Designing a minibinder for adenine phosphoribosyltransferase

The target is adenine phosphoribosyltransferase from Caldilineae, a purine salvage enzyme that converts adenine to AMP.

Target sequence: MIPPHLLTPYPVELAGVRRQLPRVEIAPGVVIAILNILGDVELTEAVAQALVDRLPAEAEALAVPEAKALPLCYAMAVKSGLPYVVLRKACKPYMTGAISAEVVSITTGQPQMLWLDGRDIAKVQGKQVLVVDDVISTGSTLQGARQLLHEAGAQVWGSAAIMTEGDPAAWADVIALGNLPVWIVSSQ

The site spans the target's Ile26 to Ile32, loop residues Ile106 to Thr108, Ser137 and Thr138, the stretch from Glu165 to Trp171, and the tail from Val182 to Gln188.

Starting binder, 65 residues long: SKELAAAKRPLGKEDASWSIIDANGDETPIENVDDYDFEFVHAFMAVDEDGNPYIQGIYIAEKKQ

Here is the predicted structure of the unmutated complex.
Amino acid sequence: MIPPHLLTPYPVELAGVRRQLPRVEIAPGVVIAILNILGDVELTEAVAQALVDRLPAEAEALAVPEAKALPLCYAMAVKSGLPYVVLRKACKPYMTGAISAEVVSITTGQPQMLWLDGRDIAKVQGKQVLVVDDVISTGSTLQGARQLLHEAGAQVWGSAAIMTEGDPAAWADVIALGNLPVWIVSSQ
Amino acid sequence: SKELAAAKRPLGKEDASWSIIDANGDETPIENVDDYDFEFVHAFMAVDEDGNPYIQGIYIAEKKQ
Repeated sequence: MIPPHLLTPYPVELAGVRRQLPRVEIAPGVVIAILNILGDVELTEAVAQALVDRLPAEAEALAVPEAKALPLCYAMAVKSGLPYVVLRKACKPYMTGAISAEVVSITTGQPQMLWLDGRDIAKVQGKQVLVVDDVISTGSTLQGARQLLHEAGAQVWGSAAIMTEGDPAAWADVIALGNLPVWIVSSQ
Repeated sequence: SKELAAAKRPLGKEDASWSIIDANGDETPIENVDDYDFEFVHAFMAVDEDGNPYIQGIYIAEKKQ
């Protein structure tokens, strides 16, 4: 049985902004907390500024996998003055000269792909790029993003996220503002 | 009947170790993964007792008929 306190919201403070993150029992005895910035102007602005403040001086461009982190990356681009590119999860007919990289799926064995529009290659080619996401849980999307940007001729300096998930020791190389636990508890 | 299952894949390895998680939170290795259908629930990075990272996947397992 899930302890009652794990059924209430999880308090966080991110860049000075306090939020109550819903907790969800996603399987018997397994609880996570949900960070959702969609529609949250105050939080998005605050965390974007905090991440920009932590960017290396060498950063020259940002890259963001679609879709949930798009508002974050846009806000970071405005505040930093850096250009950004979007890594798409499907290749659309209008993406001329697109390049792609595989994201290895750990869950189903089916590969997923990331795509960069050929017209966006010039924004990152020869540049120091950071990959931006809202939450990093396994890093598989990050690895696919690194491969894709390398194919575009970029140097990937690192990555930034609002939060990591799981064990924070696994994420020492990610610029992050905090970490979300995963609660696995006895169902007795 | 459905059970909670975990898959642990060390970084740099292709294969995962599968186990059933019982009501006490104890893990018992799955000897033959082909006996089960797995429904993915969630995955995240964890660190073992020696400090080595691995990807932990959480699944609902149902033994095949």

All structures and outcomes here are computed predictions, and none has been measured. Each round mutates the binder and compares it with the baseline, the best design so far.

Round 1. What follows from changing asparagine 24 to aspartate, phenylalanine 44 to glutamate, isoleucine 55 to lysine and tyrosine 59 to alanine?

Result: Predicted binding is far weaker, and the variant cannot be placed reliably. In the baseline, Phe44 rests on the target's Glu165, Gly166 and Val182, and Ile55 on its Ile106 and Thr138. Charges plausibly suit these packed positions poorly, especially an acid beside Glu165, though no mutation is isolated.

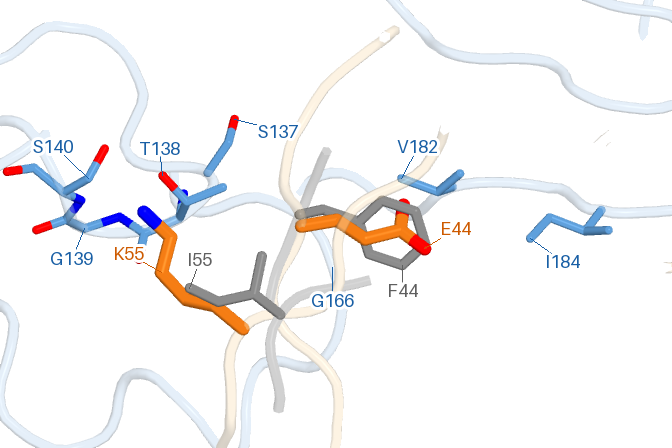
Phenylalanine 44 to glutamate and isoleucine 55 to lysine are overlaid on the baseline pose near target Thr138 and Val182, with old side chains gray, new ones orange and target residues blue. In every panel, a dashed line is a polar contact in that particular model; the text counts only contacts that most of the models share.

Round 2. How does the binder fare with arginine 9 to valine, asparagine 24 to threonine, phenylalanine 40 to tyrosine and phenylalanine 44 to valine?

Result: It underperforms badly in silico, with no dependable pose. Valine may be too short to replace the Phe44 ring, but disturbing Asn24's hydrogen bond to target Gln188 or Phe40's contact with target Thr107 could also matter.

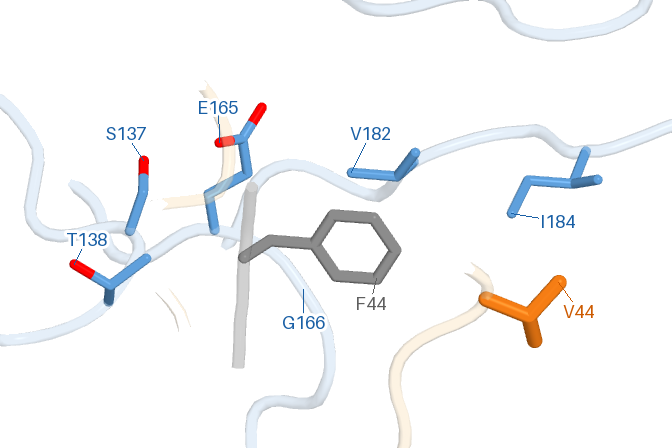
Phenylalanine 44 to valine is overlaid on the baseline pose near target Glu165, Gly166 and Val182.

Round 3. What does histidine 42 to phenylalanine do?

Result: Predicted binding is weaker. His42, on the binder's fourth strand, lies against the target's Ile26, Ile32 and Glu165 and hydrogen bonds to that glutamate. Phenylalanine keeps these neighbours and adds target Val182, but cannot form the bond. The polar interaction appears to be worth more than the added packing.

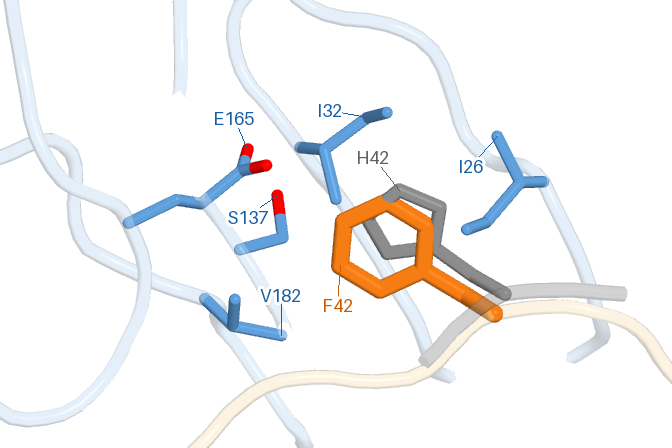
Histidine 42 to phenylalanine is shown with target Ile26, Ile32 and Glu165.

Round 4. What comes of phenylalanine 40 to histidine, phenylalanine 44 to histidine, methionine 45 to asparagine and alanine 46 to tyrosine?

Result: Predicted binding is much weaker, and no trustworthy pose emerges. Baseline Met45 makes backbone hydrogen bonds with the target's Ser137 and Asp167 while leaning on its Ala170 and Trp171. Short, polar asparagine probably covers that nonpolar patch poorly, although the other fourth-strand mutations may share the blame.

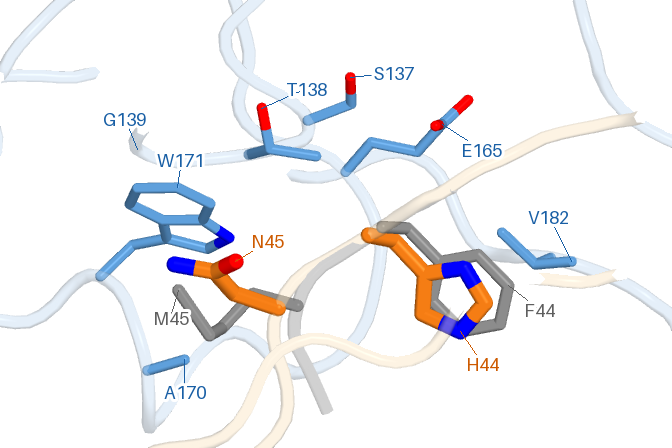
Methionine 45 to asparagine and phenylalanine 44 to histidine appear with target Ala170, Trp171 and Val182.

Round 5. What is the effect of leucine 4 to threonine?

Result: The variant outperforms in silico and becomes the baseline. On the first strand, Leu4 touched target Val30, whereas Thr4 meets the target's Ala27 and Pro28 and hydrogen bonds to the Pro28 backbone. A small hydroxyl side chain seems well suited to that backbone. Elsewhere, binder Ile21 gains contact with target Ile184, and binder Arg9 replaces Tyr59 in bonding to the target's Ile106 backbone.

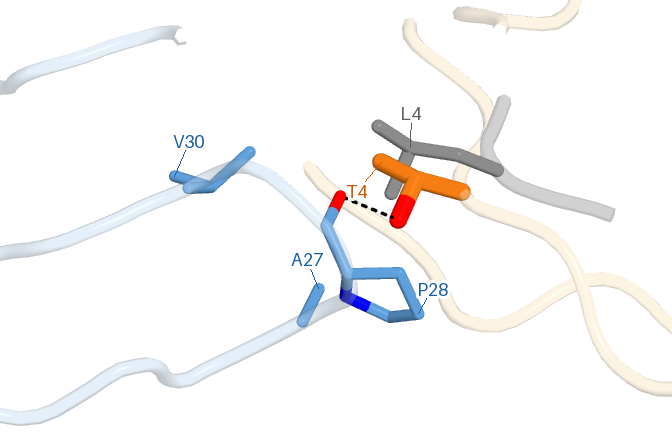
Leucine 4 to threonine is shown with target Ala27, Pro28 and Val30.

Round 6. What happens with isoleucine 21 to leucine, asparagine 24 to serine, valine 47 to arginine and tyrosine 59 to arginine?

Result: Predicted binding is far weaker, leaving the pose uncertain. Val47 had nestled against the target's Asp167, Ala169 and Ala170, and Tyr59 had bonded to its Thr107 backbone. Long, charged arginines may fit neither spot, but their effects cannot be separated from the other mutations.

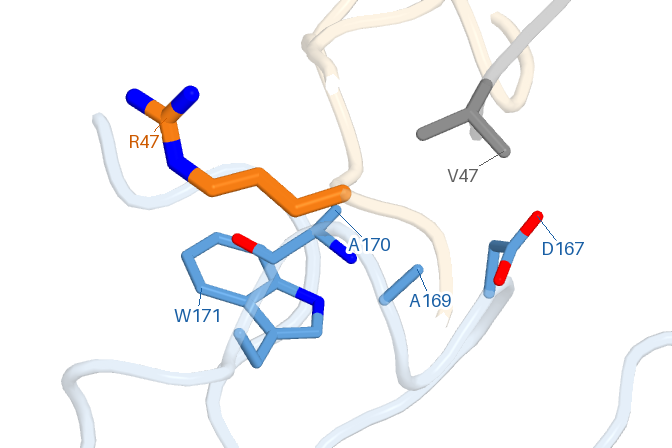
Valine 47 to arginine is overlaid on the baseline pose near target Asp167, Ala169 and Ala170.

Round 7. How does isoleucine 21 to valine fare?

Result: It underperforms by a wide margin in silico. Ile21 reaches from the second strand to target Ile184, while valine, one carbon smaller, makes no lasting contact. Binder Tyr59 also loses its bond to the target's Thr107 backbone. This hydrophobic contact seems sensitive to side-chain reach.

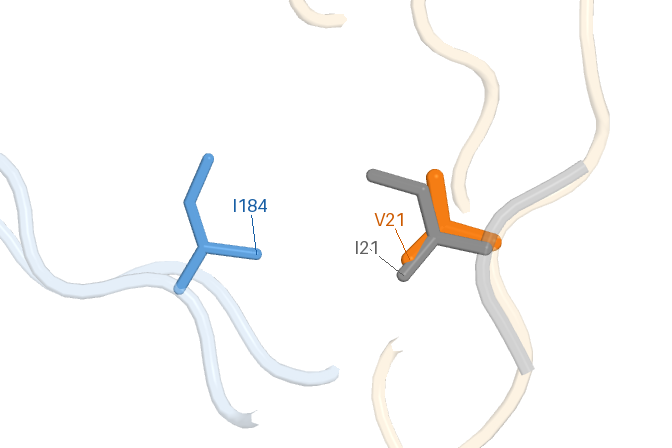
Isoleucine 21 to valine is shown with target Ile184.

Round 8. What does phenylalanine 44 to alanine do?

Result: Predicted binding is weaker. The ring covered the target's Gly166 and Val182, whereas alanine touches only its Glu165. Lost nonpolar packing is a likely cause, consistent with the earlier grouped mutations that removed this phenylalanine.

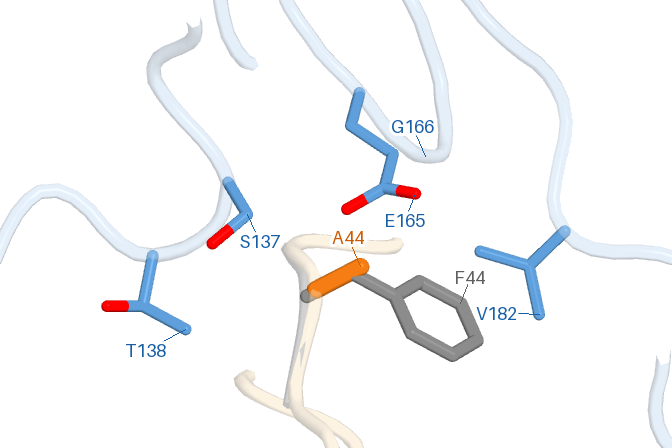
Phenylalanine 44 to alanine appears with target Glu165, Gly166 and Val182.

Round 9. What follows from phenylalanine 40 to proline, alanine 46 to glutamate, isoleucine 55 to threonine and glycine 57 to alanine?

Result: Predicted binding is stronger, and all four mutations enter the baseline. Pro40 keeps the contact with target Thr107 and adds Thr108. Thr55 stays on target Ile106 but leaves Thr138, which binder Met45 now reaches. Glu46 only grazes the target, and Ala57 makes no persistent contact. Proline and alanine may help by stiffening the backbone, though no single mutation can be credited.

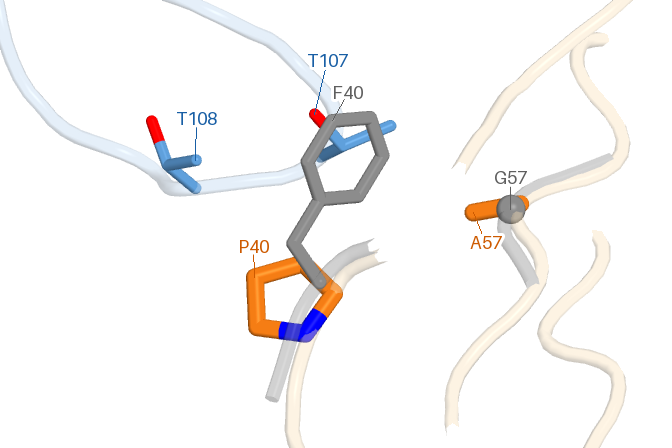
Phenylalanine 40 to proline and glycine 57 to alanine appear with target Thr107 and Thr108.

Round 10. What comes of glutamine 56 to lysine?

Result: This design outperforms the baseline in silico and replaces it. On the fifth strand, glutamine had no stable target contact, and lysine merely brushes target Ile184. Meanwhile, binder Ala23 gains backbone hydrogen bonds to the target's Ser186 and Ser187 and contact with its Gln188. The benefit may be indirect, since lysine's own contact explains little.

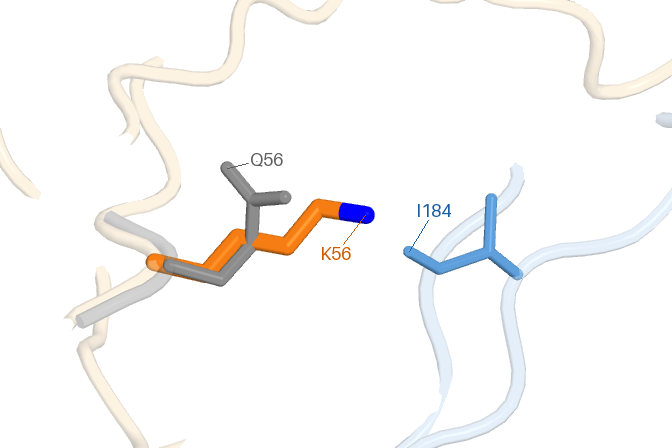
Glutamine 56 to lysine is shown with target Ile184.

Round 11. What is the effect of threonine 55 to phenylalanine?

Result: Predicted binding is weaker. The ring keeps target Ile106 and adds Thr138, but binder Phe44 loses target Glu165 and binder Ala23 loses its packing against target Gln188. Extra bulk here may unsettle other parts of the interface.

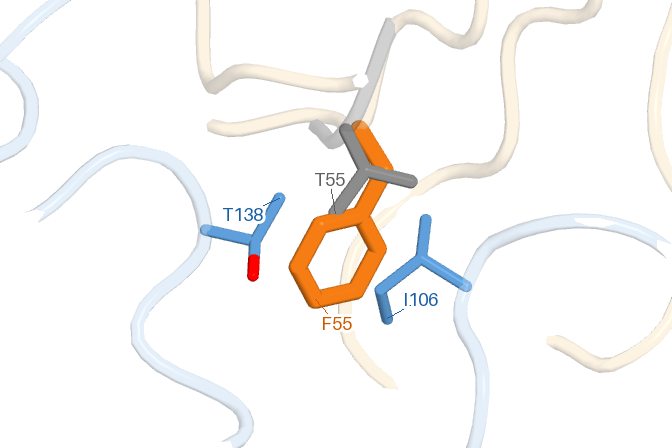
Threonine 55 to phenylalanine appears with target Ile106 and Thr138.

Round 12. What happens with aspartate 22 to glutamate, alanine 23 to leucine, glutamate 46 to aspartate and isoleucine 60 to leucine?

Result: The variant greatly underperforms in silico and has no reliable placement. Ala23 had held the target's tail and Glu46 had met its Asp167, while Asp22 and Ile60 made only glancing contacts. Leucine at 23 might crowd the tail, but the contacts do not identify the cause.

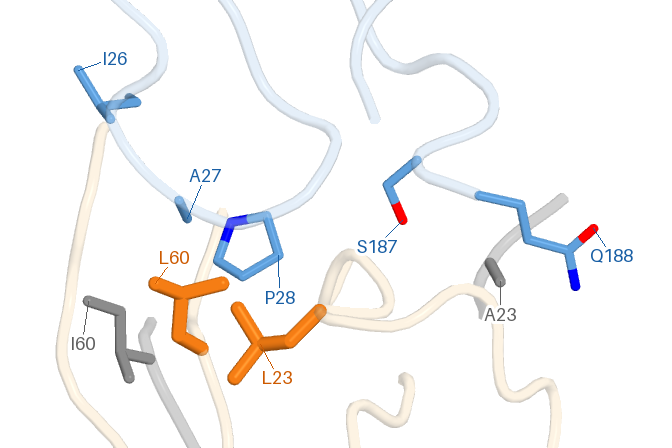
Alanine 23 to leucine and isoleucine 60 to leucine are overlaid on the baseline pose near target Ile26, Ala27, Ser187 and Gln188.

Round 13. How does alanine 23 to serine fare?

Result: Predicted binding is about the same, so alanine stays. Serine preserves this loop's backbone bonds to the target's Ser186 and Ser187 and adds a hydrogen bond to its Gln188. The new bond may simply replace one with water.

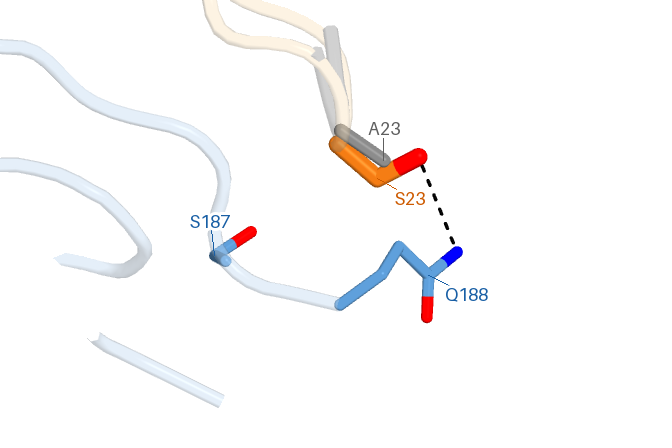
Alanine 23 to serine is shown with target Ser187 and Gln188.

Round 14. What follows from threonine 4 to leucine, proline 40 to phenylalanine, threonine 55 to isoleucine and alanine 57 to glycine?

Result: Predicted binding is much weaker with these starting residues restored. Position 4 loses its bond to target Pro28, and position 40 loses target Thr108. Binder Ile21 and Ala23 also give up contacts with the target's tail. This supports the gains of rounds 5 and 9 without ranking the individual mutations.

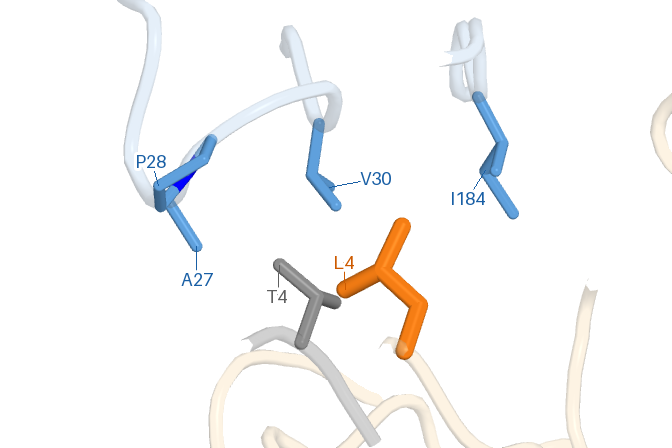
Threonine 4 to leucine appears with target Ala27, Pro28 and Val30.

Round 15. What does valine 41 to methionine do?

Result: The variant roughly matches the baseline in silico, and valine is kept. Both side chains lie against target Ile26, suggesting that this fourth-strand position accepts nonpolar residues of different lengths.

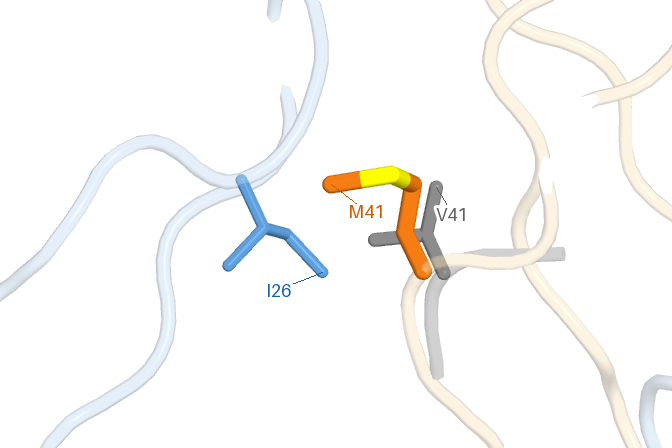
Valine 41 to methionine is shown with target Ile26.

Round 16. What comes of isoleucine 58 to tyrosine?

Result: Predicted binding is far weaker. Either residue contacts target Val30 from the fifth strand, but with tyrosine, binder Ile21 loses target Ile184 and binder Ala23 loses target Ser186 and Gln188. The larger ring may shift the binder away from the tail.

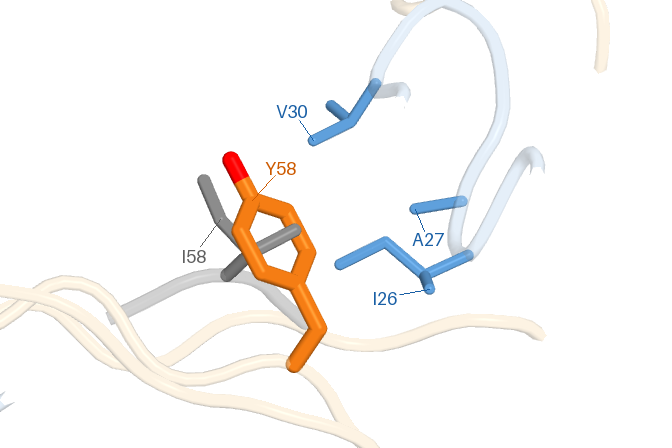
Isoleucine 58 to tyrosine appears with target Ile26, Ala27 and Val30.

Round 17. What is the effect of alanine 23 to valine?

Result: Predicted binding is essentially unchanged, and the baseline stands. Valine retains the backbone bonds to the target's Ser186 and Ser187 and adds one with its Gln188. As with serine, the main chain appears to do most of the work.

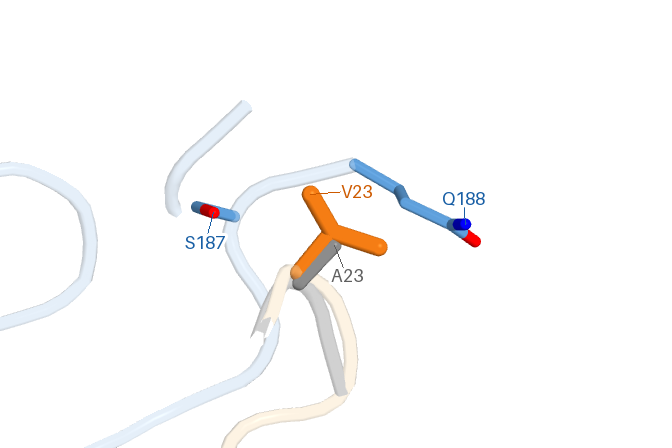
Alanine 23 to valine is shown with target Ser187 and Gln188.

Round 18. What happens with alanine 43 to leucine, lysine 56 to glutamate, alanine 57 to glycine and isoleucine 58 to glutamate?

Result: The design underperforms severely in silico, without a credible pose. Ala43 had sat against target Ile106, where leucine may not fit, and Ile58 against target Val30, a poor partner for a charge. Charge reversal at 56 and added flexibility at 57 could also contribute.

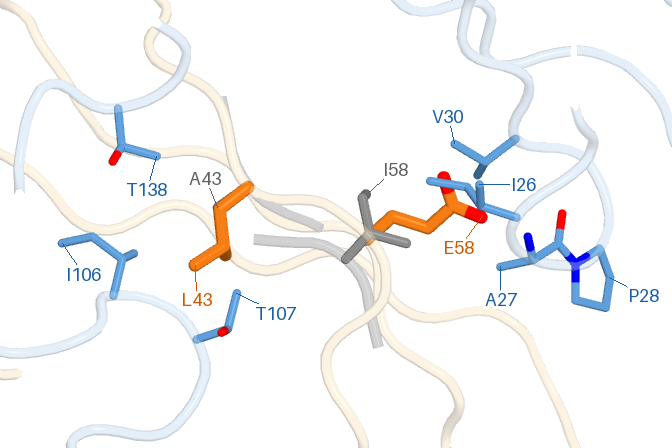
Alanine 43 to leucine and isoleucine 58 to glutamate are overlaid on the baseline pose near target Val30 and Ile106.

The best design is the one from round 10, with far stronger predicted binding than the start and a confidently modelled interface. It carries Thr4, Pro40, Glu46, Thr55, Lys56 and Ala57.

Final sequence: SKETAAAKRPLGKEDASWSIIDANGDETPIENVDDYDFEPVHAFMEVDEDGNPYTKAIYIAEKKQ

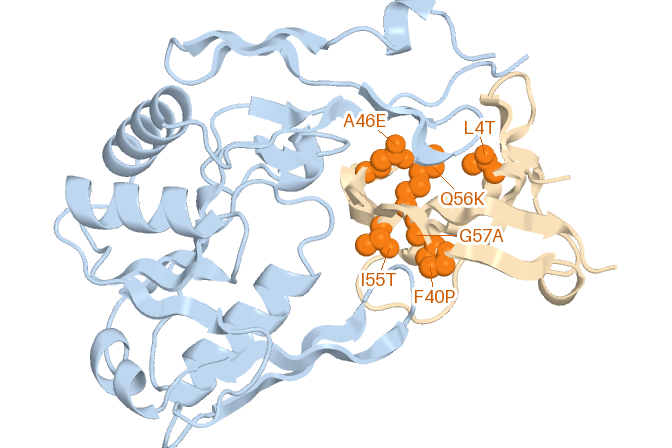
The final complex shows the target in pale blue and the binder in pale orange, with side chains that differ from the start as orange spheres.

The predictions favor an interface built on the binder's fourth strand. Position 42 prefers a ring that can hydrogen bond to target Glu165, and position 44 a large nonpolar ring over target Gly166 and Val182. Binder Met45 and Val47 cover the target's helix around Ala170, although neither was mutated alone.

Around that core, the predictions favor threonine at 4 for the target's Pro28 backbone, isoleucine at 21 for its Ile184, isoleucine at 58 for its Val30, and lysine at 56. Binder Pro40, Glu46, Thr55 and Ala57 are supported as a group. Position 23 holds the target's tail through its backbone and tolerates alanine, serine or valine, while 41 takes valine or methionine. The predictions argue against shortening 21 or 44, removing the hydrogen bond at 42, and placing aromatic bulk at 55 or 58. Less certainly, because the evidence comes from grouped mutations, they also disfavor charges at the packed positions 44, 47, 55 and 58.